# Mutations in an antibody Fv modelled against the GORK KHA domain

The target is the KHA domain of the potassium channel GORK from Arabidopsis thaliana.

Target sequence: KCTVFPFHPQEAKEERSRKHGVVVWIPSNLEKLIVTAAKELGLSDGASFVLLSEDQGRITDIDMISDGHKLYMISDTTDQT

Starting Fv, numbered sequentially along each chain: VH: QVQLVQSGAEVKKPGASVKVSCKASGYGSTSYAIHWVRQAPGQGLEWVGWIHILYGIEFYAQKFRGRVTMTRDTSISTAYMELSRLRSDDTAVYYCARDNLKLSRTAFAYWGRGTLVTVSS VL: QAVLTQPPSVSGAPGQRVTISCTGSSSNIGGGYPVHWYQQLPGTAPKLLIYGNNRRPSGVPDRFSGSKSGTSASLAITGLQAEDEADYYCQSSGDRYNPIVFGGGTQLTVL

Predicted complex (target, then binder):
């Protein structure tokens, strides 16, 4: 299992304390992990998200994820101004 | 080029179920979600839920949980929405919609023409 | 359930400017979630008009513009034309139970 948070790992402490993560089973496919986490976090769908490690490294392969890992899911494409 | 083709209009009695289909064409991939949005006559848009075509993962709006089931057939790029225990206030046009990933993942750039479901005794 | 509030109707004369508001809360519009706008002509499916608060898809005239401030968003239409007579809906994030929410819609009448 891993925990997926809906914020950047450098997010301010105040923002981190207001947002919870979700615990998900680690599937065989990174894209499926992203879609599953989006569902559990109540986001619209899983398209256009990326996963970061605590040190901000982008997770590009499901085999980079270990049991108990904390991951940070952020939008790959942003419409924010 | 991208098209969402929906099944035809349905007339149902209260208590029945209806299943609407939405076939996507013009894509090279099945890794996307189809959203369902309904509109009762003279009323606004109401989001029903989504289903991911490749993974079959679904999410339903709270109002419809327990009555809606979304499924898909990845091999023909088709999503289905089934609504059970129909009531007269389920009379609506049911749209399927999809984002354009180049624009925004939550902005619905592609819409089917809608499927009118009429529930009457 | 999160609610996005729009005026039920607005009107304007040809050539004038009108605005349509979309008011949410700190948990959606105020929380950094993008606002999208749709135009729905009578008898047709909705059409994406504005996405990501203020961006126009290809084919949408530049007289349509969007903005967001605080917990509200606004669609502005300048140089109002007869074909702009339609229903307009905003959309943003809702909550964990309803992650996609539309506003109630605004009927634009061109006088």
């Amino acid at each position: 299992k891993c925990t997926v948070f809906p914020f950047h790992p450098q997010e301010a402490k105040e923002e981190r304390s207001r947002k919870h993560g979700v615990v998900v089973w680690i599937p065989s496919n990174l894209e499926k992990l992203i879609v599953t986490a989006a569902k559990e976090l109540g986001l619209s769908d899983g398209a256009s998200f990326v996963l970061l490690s605590e040190d901000q490294g982008r997770i590009t392969d499901i085999d980079m994820i270990s049991d108990g890992h904390k991951l940070y899911m952020i939008s790959d494409t942003t419409d924010q101004t | 080029q991208v098209q969402l083709v929906q099944s035809g209009a349905e007339v149902k009695k209260p208590g029945a179920s209806v299943k609407v289909s939405c076939k996507a064409s013009g894509y090279g991939s099945t890794s996307y979600a189809i959203h369902w949005v309904r509109q009762a006559p003279g009323q606004g848009l109401e989001w029903v839920g989504w289903i991911h075509i490749l993974y079959g993962i679904e999410f339903y709006a709270q109002k419809f949980r327990g009555r809606v089931t979304m499924t898909r057939d990845t091999s023909i790029s088709t999503a289905y929405m089934e609504l059970s225990r129909l009531r007269s206030d389920d009379t609506a046009v049911y749209y399927c919609a999809r984002d354009n990933l180049k624009l925004s993942r939550t902005a619905f750039a592609y819409w089917g023409r809608g499927t009118l479901v009429t529930v009457s005794s | 359930q999160a609610v996005l509030t729009q005026p039920p109707s607005v009107s304007g004369a040809p050539g004038q400017r009108v605005t349509i508001s979309c008011t949410g809360s700190s948990s959606n519009i105020g929380g950094g979630y993008p606002v999208h706008w749709y135009q729905q002509l009578p008898g047709t499916a909705p059409k994406l008009l504005i996405y990501g608060n203020n961006r126009r898809p290809s084919g949408v005239p530049d007289r349509f513009s969007g903005s967001k401030s605080g917990t509200s968003a606004s669609l502005a239409i300048t140089g109002l034309q007869a074909e702009d007579e339609a229903d307009y809906y905003c959309q943003s994030s809702g909550d964990r139970y309803n992650p996609i929410v539309f506003g109630g819609g605004t009927q634009l009448t061109v006088l």

All structures and binding effects described here are computed, and none is measured.

(1) Relative to the starting design, S to R at heavy-chain position 104 is predicted to strengthen the association with the target. The starting Fv has no reliable placement on the target, whereas the variant docks with heavy-chain R104 in a salt bridge to target D76. The long, positive side chain plausibly gives CDR-H3 a hold on this acidic loop. The variant becomes the template, the best design so far, on which further mutations are made.

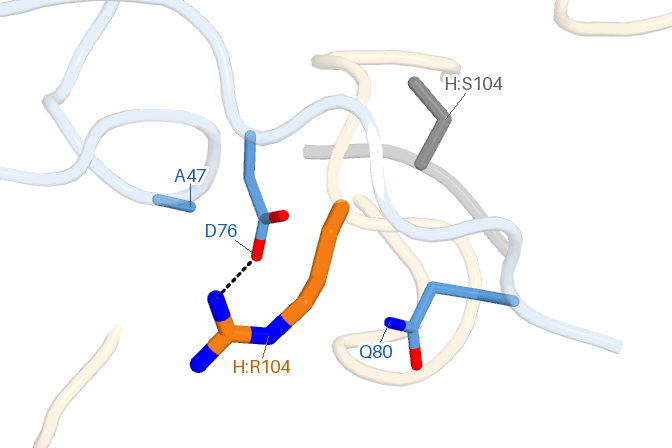
S to R at heavy-chain position 104 near target A47, D76 and Q80, with the old binder laid onto the new pose (old side chain gray, new orange, target residues blue). These views use one predicted model apiece and draw its polar contacts as dashes; the discussion ignores those that don't recur across predictions.

(2) With L to I at heavy-chain position 103, R to S at heavy-chain position 104 and R to G at light-chain position 96, the modelled grip is about as tight as before. The salt bridge to target D76 disappears, and light-chain G96 only grazes target G42, against which the arginine packed. Heavy-chain I103 brushes target D79, while heavy-chain R105 gains contacts with target A47 and S48. The bridge thus appears dispensable in this combination. The template is unchanged.

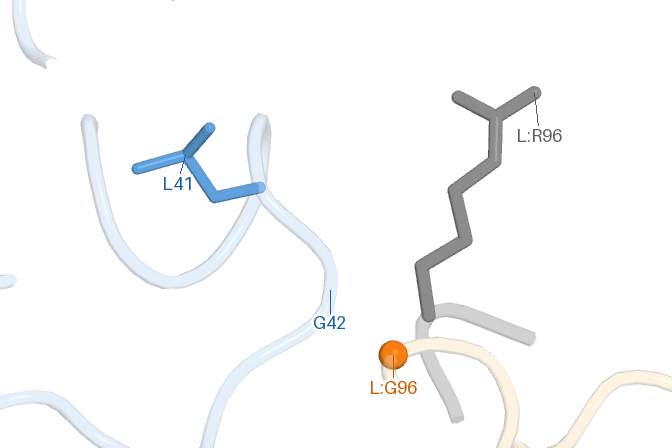
R to G at light-chain position 96, with target L41 and G42.

(3) K to R at heavy-chain position 102, R to S at heavy-chain position 104 and Y to D at light-chain position 97 give a predicted regression from the template. The bridge to target D76 is again lost, as is the hydrogen bond from heavy-chain H35 to target D45. Neither heavy-chain R102 nor light-chain D97 makes a lasting contact. Variant 2 loses the same bonds without penalty, so these losses alone do not explain the result.

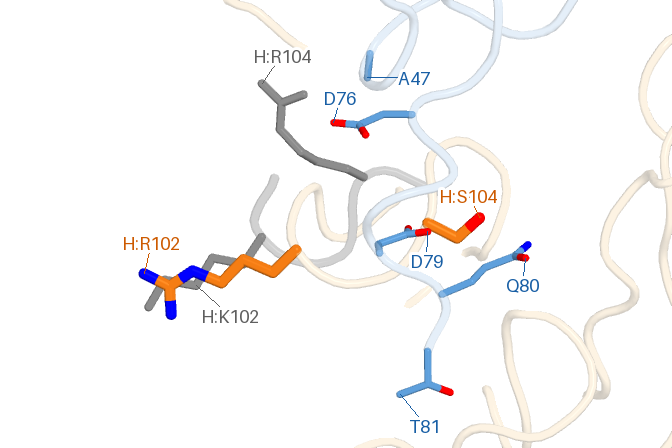
R to S at heavy-chain position 104 and K to R at 102, with target D76, D79 and Q80.

(4) For S to K at heavy-chain position 31 with T to Q at heavy-chain position 106, the computed effect on binding is unfavorable. Heavy-chain K31 replaces a hydrogen bond to target E31 with a salt bridge, and heavy-chain Q106 preserves the contacts with target S44. However, heavy-chain Y55 loses its hydrogen bond to target E31, and heavy-chain E58 its salt bridge to target K39. The new charge pair may come at the expense of CDR-H2's fit along the target helix.

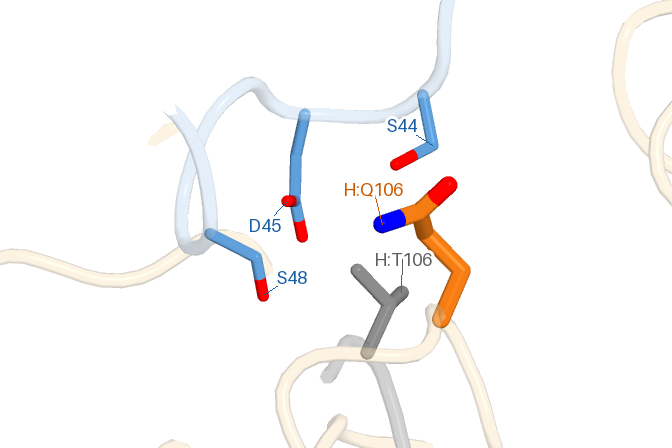
T to Q at heavy-chain position 106, with target S44, D45 and S48.

(5) Relative to the template, T to Q at heavy-chain position 106 alone leaves the predicted association essentially unaltered. Glutamine still lies against target S44, but its longer side chain hydrogen-bonds to target D45 instead. This points to heavy-chain K31, alone or in combination, as the liability in variant 4. The glutamine is not carried forward.

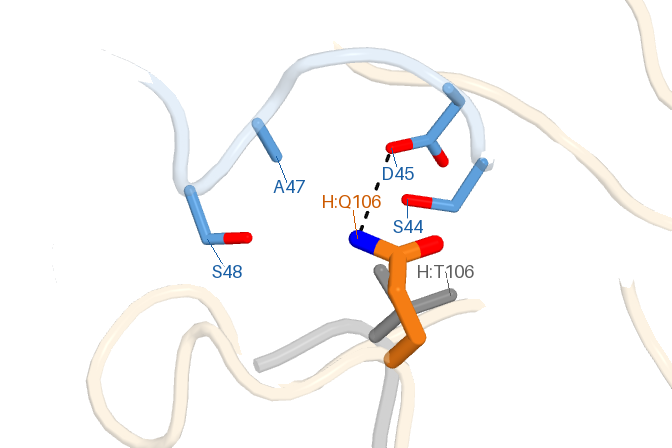
T to Q at heavy-chain position 106, with target S44, D45, A47 and S48.

(6) With Y to E at heavy-chain position 55, the expected grip is far looser than before. The tyrosine hydrogen-bonds to target N29 and E31 and rests against target E31 and K32; with glutamate, the Fv has no dependable docked position. The likely reason is that the mutation both removes an aromatic surface from the helix and brings a negative charge near target E31.

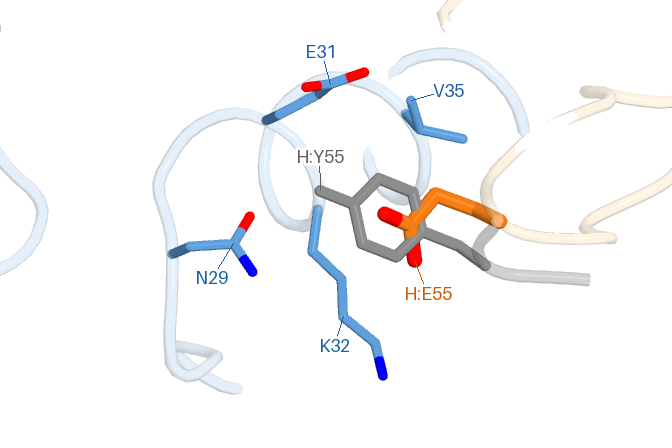
Y to E at heavy-chain position 55, with target N29, E31, K32 and V35.

(7) H to E at heavy-chain position 35 and R to Q at heavy-chain position 104 produce a large predicted regression. In the template, these binder residues bond to target D45 and D76, respectively, while the variant cannot be placed with confidence. Glutamate could repel target D45, and neutral glutamine cannot form a salt bridge, but the two effects are not separated here.

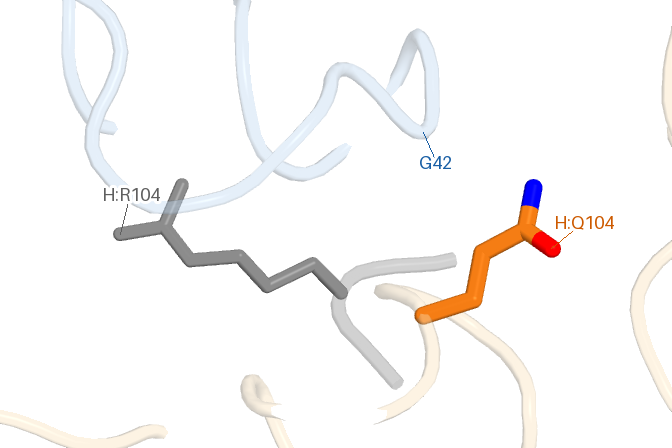
R to Q at heavy-chain position 104, with target G42 and the old binder laid onto the new pose.

(8) For K to E at heavy-chain position 102, the computed effect is neutral. The lysine only skims target Q80, and the glutamate makes no persistent contact. Tolerance of a charge reversal suggests that this side chain lies outside the working interface, although it belongs to CDR-H3. Variant 1 remains the template.

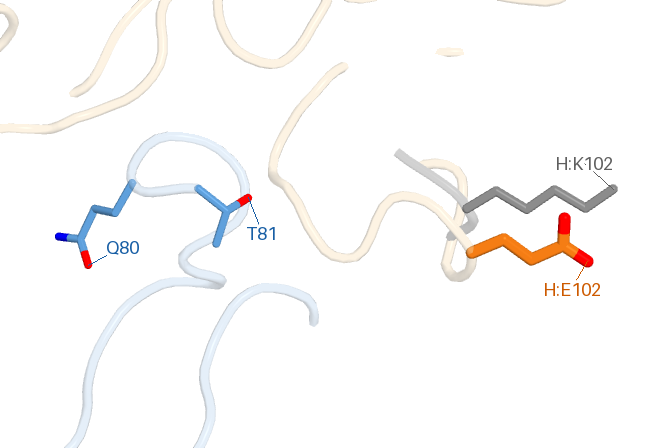
K to E at heavy-chain position 102, with target Q80 and T81.

(9) Relative to the template, I to V at heavy-chain position 57, T to L at heavy-chain position 106 and P to Y at light-chain position 99 greatly weaken the predicted association. No reliable complex emerges. In the template, heavy-chain I57 lies on target V35, T36 and K39, heavy-chain T106 hydrogen-bonds to target S44, and light-chain P99 fits against target G42, L43 and S44. Leucine cannot supply that side-chain bond and tyrosine may crowd the loop, though no single mutation can be blamed.

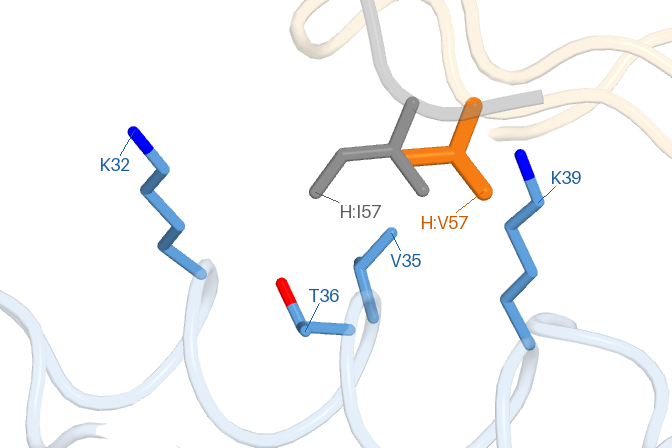
I to V at heavy-chain position 57, with target K32, V35, T36 and K39.

(10) With three heavy-chain mutations, I to V at position 57, D to Y at position 99 and T to H at position 106, the modelled grip is tighter than before. Where heavy-chain D99 scarcely reached target A47, the tyrosine covers target S44, D45 and A47. Heavy-chain H106 packs against target S44, A47 and F49 and hydrogen-bonds to the A47 backbone, while heavy-chain V57 keeps contact with target V35 and K39. Broader packing and removal of a negative charge near target D45 probably help, but the gain belongs to the set. This variant becomes the template.

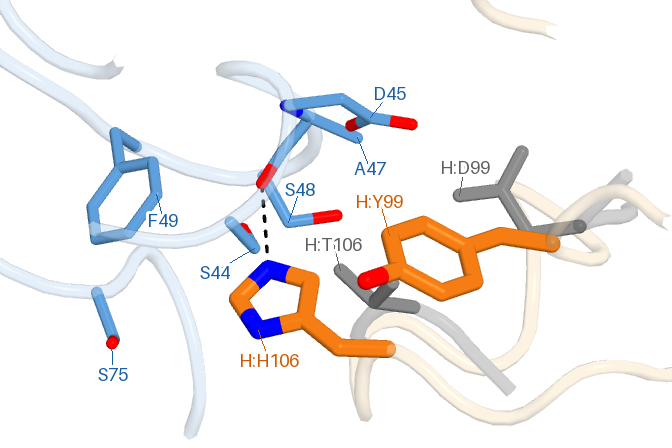
T to H at heavy-chain position 106 and D to Y at 99, with target S44, D45, A47 and F49.

(11) Y to K at light-chain position 33 and S to E at light-chain position 93 give a slight predicted improvement on the template. Neither original residue touches the target consistently, nor does the new glutamate, and the lysine sits near the like charge of target K19. Light-chain P99 regains contact with target L43, while heavy-chain R104 leaves target S48. The contacts do not account for the small gain. Both mutations enter the template.

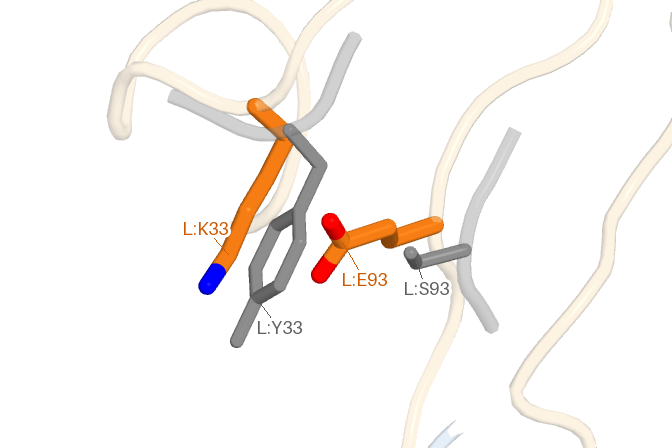
Y to K at light-chain position 33 and S to E at 93, with no target residue close enough to draw.

(12) For Y to R at heavy-chain position 55, H to V at heavy-chain position 106 and P to L at light-chain position 99, the computed effect is strongly unfavorable. The variant has no well-defined binding mode. It replaces the tyrosine bonded to target N29 and E31, the histidine bonded to the target A47 backbone, and the proline against target G42 and L43. Disturbing the helix and loop contacts together may leave too little to orient the Fv.

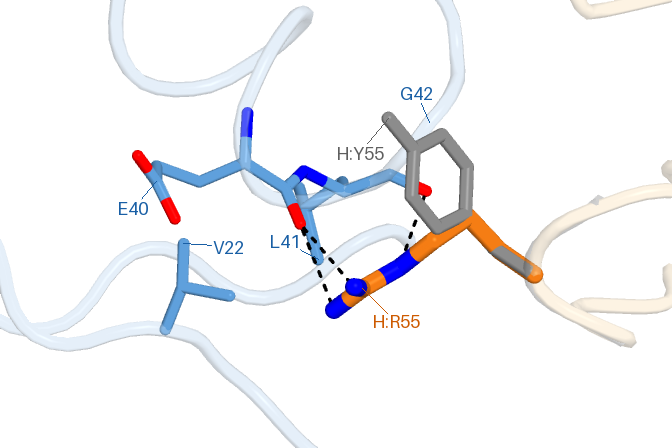
Y to R at heavy-chain position 55, with target V22, E40, L41 and G42 and the old binder laid onto the new pose.

(13) Relative to the template, R to S at heavy-chain position 104, H to T at heavy-chain position 106 and N to S at light-chain position 54 are predicted to weaken the association greatly. The bridge to target D76 goes, heavy-chain T106 keeps none of the histidine's contacts, and heavy-chain Y99 no longer packs against target S44 and A47. Light-chain position 54 makes no stable contact in either form, so the heavy-chain reversions are the likelier cause. The histidine may help to seat the tyrosine.

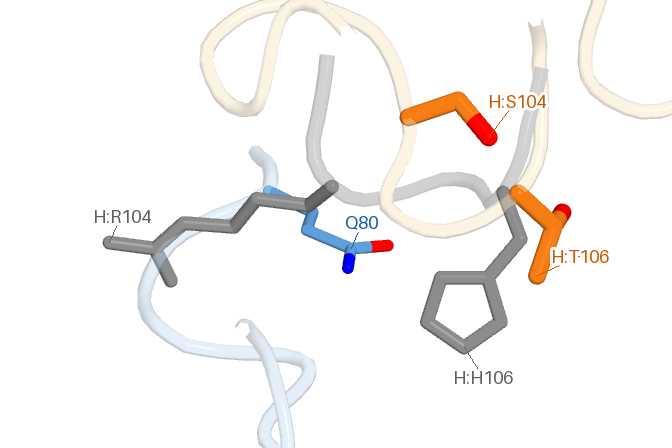
R to S at heavy-chain position 104 and H to T at 106, with target Q80 and the old binder laid onto the new pose.

(14) With G to S at heavy-chain position 28, the expected grip is neither appreciably tighter nor looser. Neither residue at this CDR-H1 position engages the target steadily, which may be why a small polar side chain is tolerated. Elsewhere, heavy-chain Y55 gains packing with target N29 and heavy-chain Y99 loses it with target A47. The template stands.

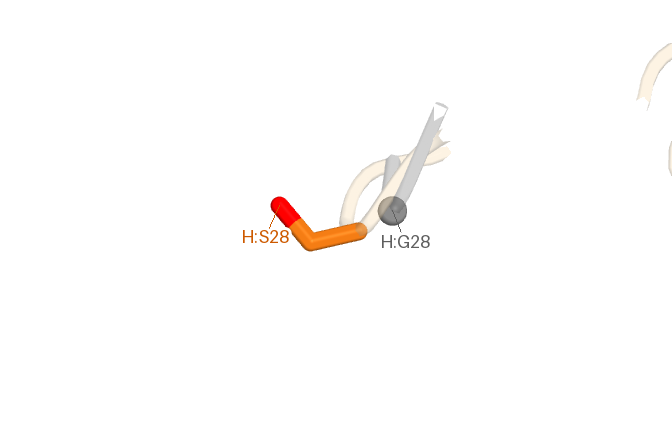
G to S at heavy-chain position 28, with no target residue close enough to draw.

(15) W to Q at heavy-chain position 50 is a large predicted regression from the template. The tryptophan spans target V35 and K39 on the helix and target S44 and D45 in the following loop, and without it the Fv finds no convincing placement. The broad, rigid ring appears to join the two patches in a way that a smaller, flexible glutamine cannot.

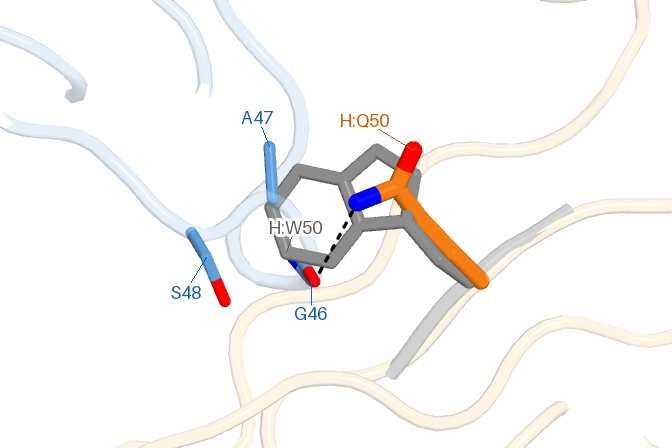
W to Q at heavy-chain position 50, with target G46, A47 and S48 and the old binder laid onto the new pose.

(16) For G to S at heavy-chain position 28 with I to T at light-chain position 100, the computed effect is neutral. The serine again has no lasting contact, and the threonine gives up only a marginal touch on target S44. Heavy-chain R105 loses its salt bridge to target D79, suggesting that this pair is not decisive alone. Neither mutation is kept.

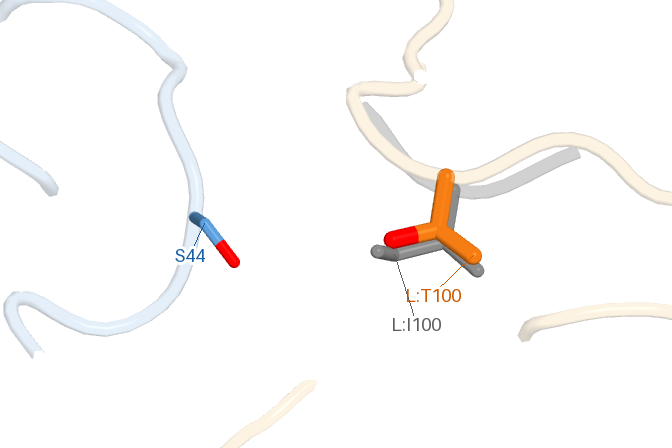
I to T at light-chain position 100, with target S44.

(17) Relative to the template, H to W at heavy-chain position 52 and R to N at light-chain position 96 weaken the predicted association. The histidine contacts only target V35, whereas the tryptophan also reaches target E31 and D45; the light-chain residue remains peripheral. However, heavy-chain Y99 loses packing with target S44, and both heavy-chain R105 and light-chain R55 lose salt bridges to target D79. The larger ring may shift the Fv at a cost to distant contacts, although its effect is not isolated.

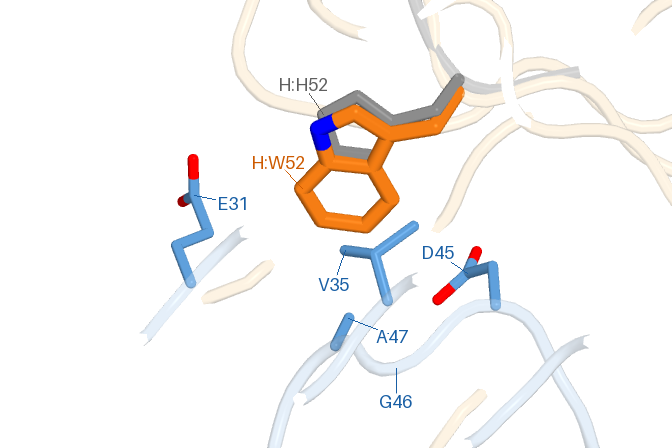
H to W at heavy-chain position 52, with target E31, V35 and D45.

(18) With P to L at light-chain position 99, the modelled grip is looser than before. Proline sits against target G42 and L43, while leucine moves along to target L43 and S44. Heavy-chain Y99 and H35 lose their packing with target S44 and D45, respectively. The bulkier side chain seems to intrude on the heavy chain's part of the loop, consistent with variants 9 and 12, which also enlarge this residue.

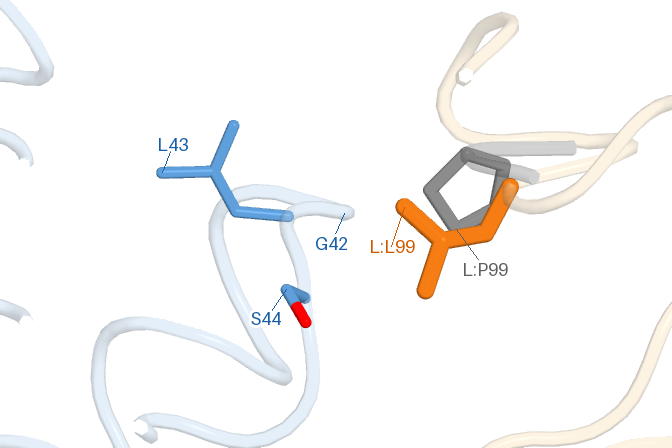
P to L at light-chain position 99, with target G42, L43 and S44.

(19) Y to L at heavy-chain position 99, E to S at light-chain position 93 and Y to D at light-chain position 97 give a large predicted regression. Heavy-chain Y99 hydrogen-bonds to target S44 and covers target S44, D45 and A47, but leucine only grazes the latter two. Heavy-chain R105 also releases target T77 and D79. Loss of the tyrosine is the most direct explanation, since neither light-chain position makes a steady contact. However, light-chain D97 also occurs in the unfavorable variant 3 and may contribute.

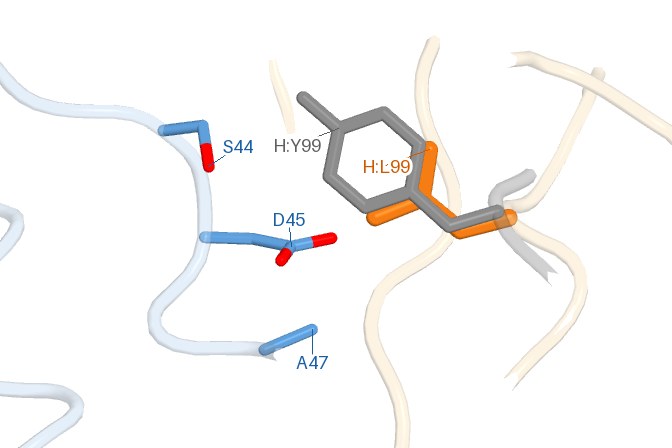
Y to L at heavy-chain position 99, with target S44, D45 and A47.

The best design overall is variant 11, which carries heavy-chain V57, Y99, R104 and H106 and light-chain K33 and E93. Its predicted binding is far better than that of the starting Fv, and its interface is modelled with moderate confidence.

Final Fv sequence: VH: QVQLVQSGAEVKKPGASVKVSCKASGYGSTSYAIHWVRQAPGQGLEWVGWIHILYGVEFYAQKFRGRVTMTRDTSISTAYMELSRLRSDDTAVYYCARYNLKLRRHAFAYWGRGTLVTVSS VL: QAVLTQPPSVSGAPGQRVTISCTGSSSNIGGGKPVHWYQQLPGTAPKLLIYGNNRRPSGVPDRFSGSKSGTSASLAITGLQAEDEADYYCQSEGDRYNPIVFGGGTQLTVL

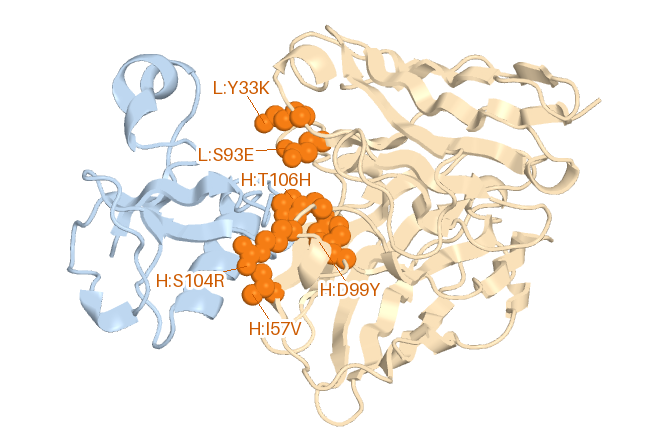
The final complex, with the target pale blue, the binder pale orange and side chains that differ from the start as orange spheres.

The predictions favor a binder that engages three parts of this target. Along the helix from target E31 to K39, they favor aromatic residues at heavy-chain positions 50 and 55: a tryptophan that reaches across to the next loop, and a tyrosine that both packs and hydrogen-bonds. Single mutations support each. Heavy-chain V57 and F59 add nonpolar packing, and heavy-chain E58 pairs with target K39.

From target G42 to F49, they favor rings that can also hydrogen-bond, namely heavy-chain H35, Y99 and H106, although that evidence comes from combined mutations. A compact proline at light-chain position 99 appears to leave them room. At the acidic loop bearing target D76 and D79, they favor positive side chains: heavy-chain R104, beneficial alone though dispensable in one combination, accompanied by heavy-chain R105 and light-chain R55.

The predictions disfavor acidic residues facing target E31 or D45, bulkier residues at light-chain position 99 and, less certainly, lysine at heavy-chain position 31 or tryptophan at heavy-chain position 52, where local gains accompany losses elsewhere. The mutations tested singly at peripheral heavy-chain positions 28 and 102 make little predicted difference.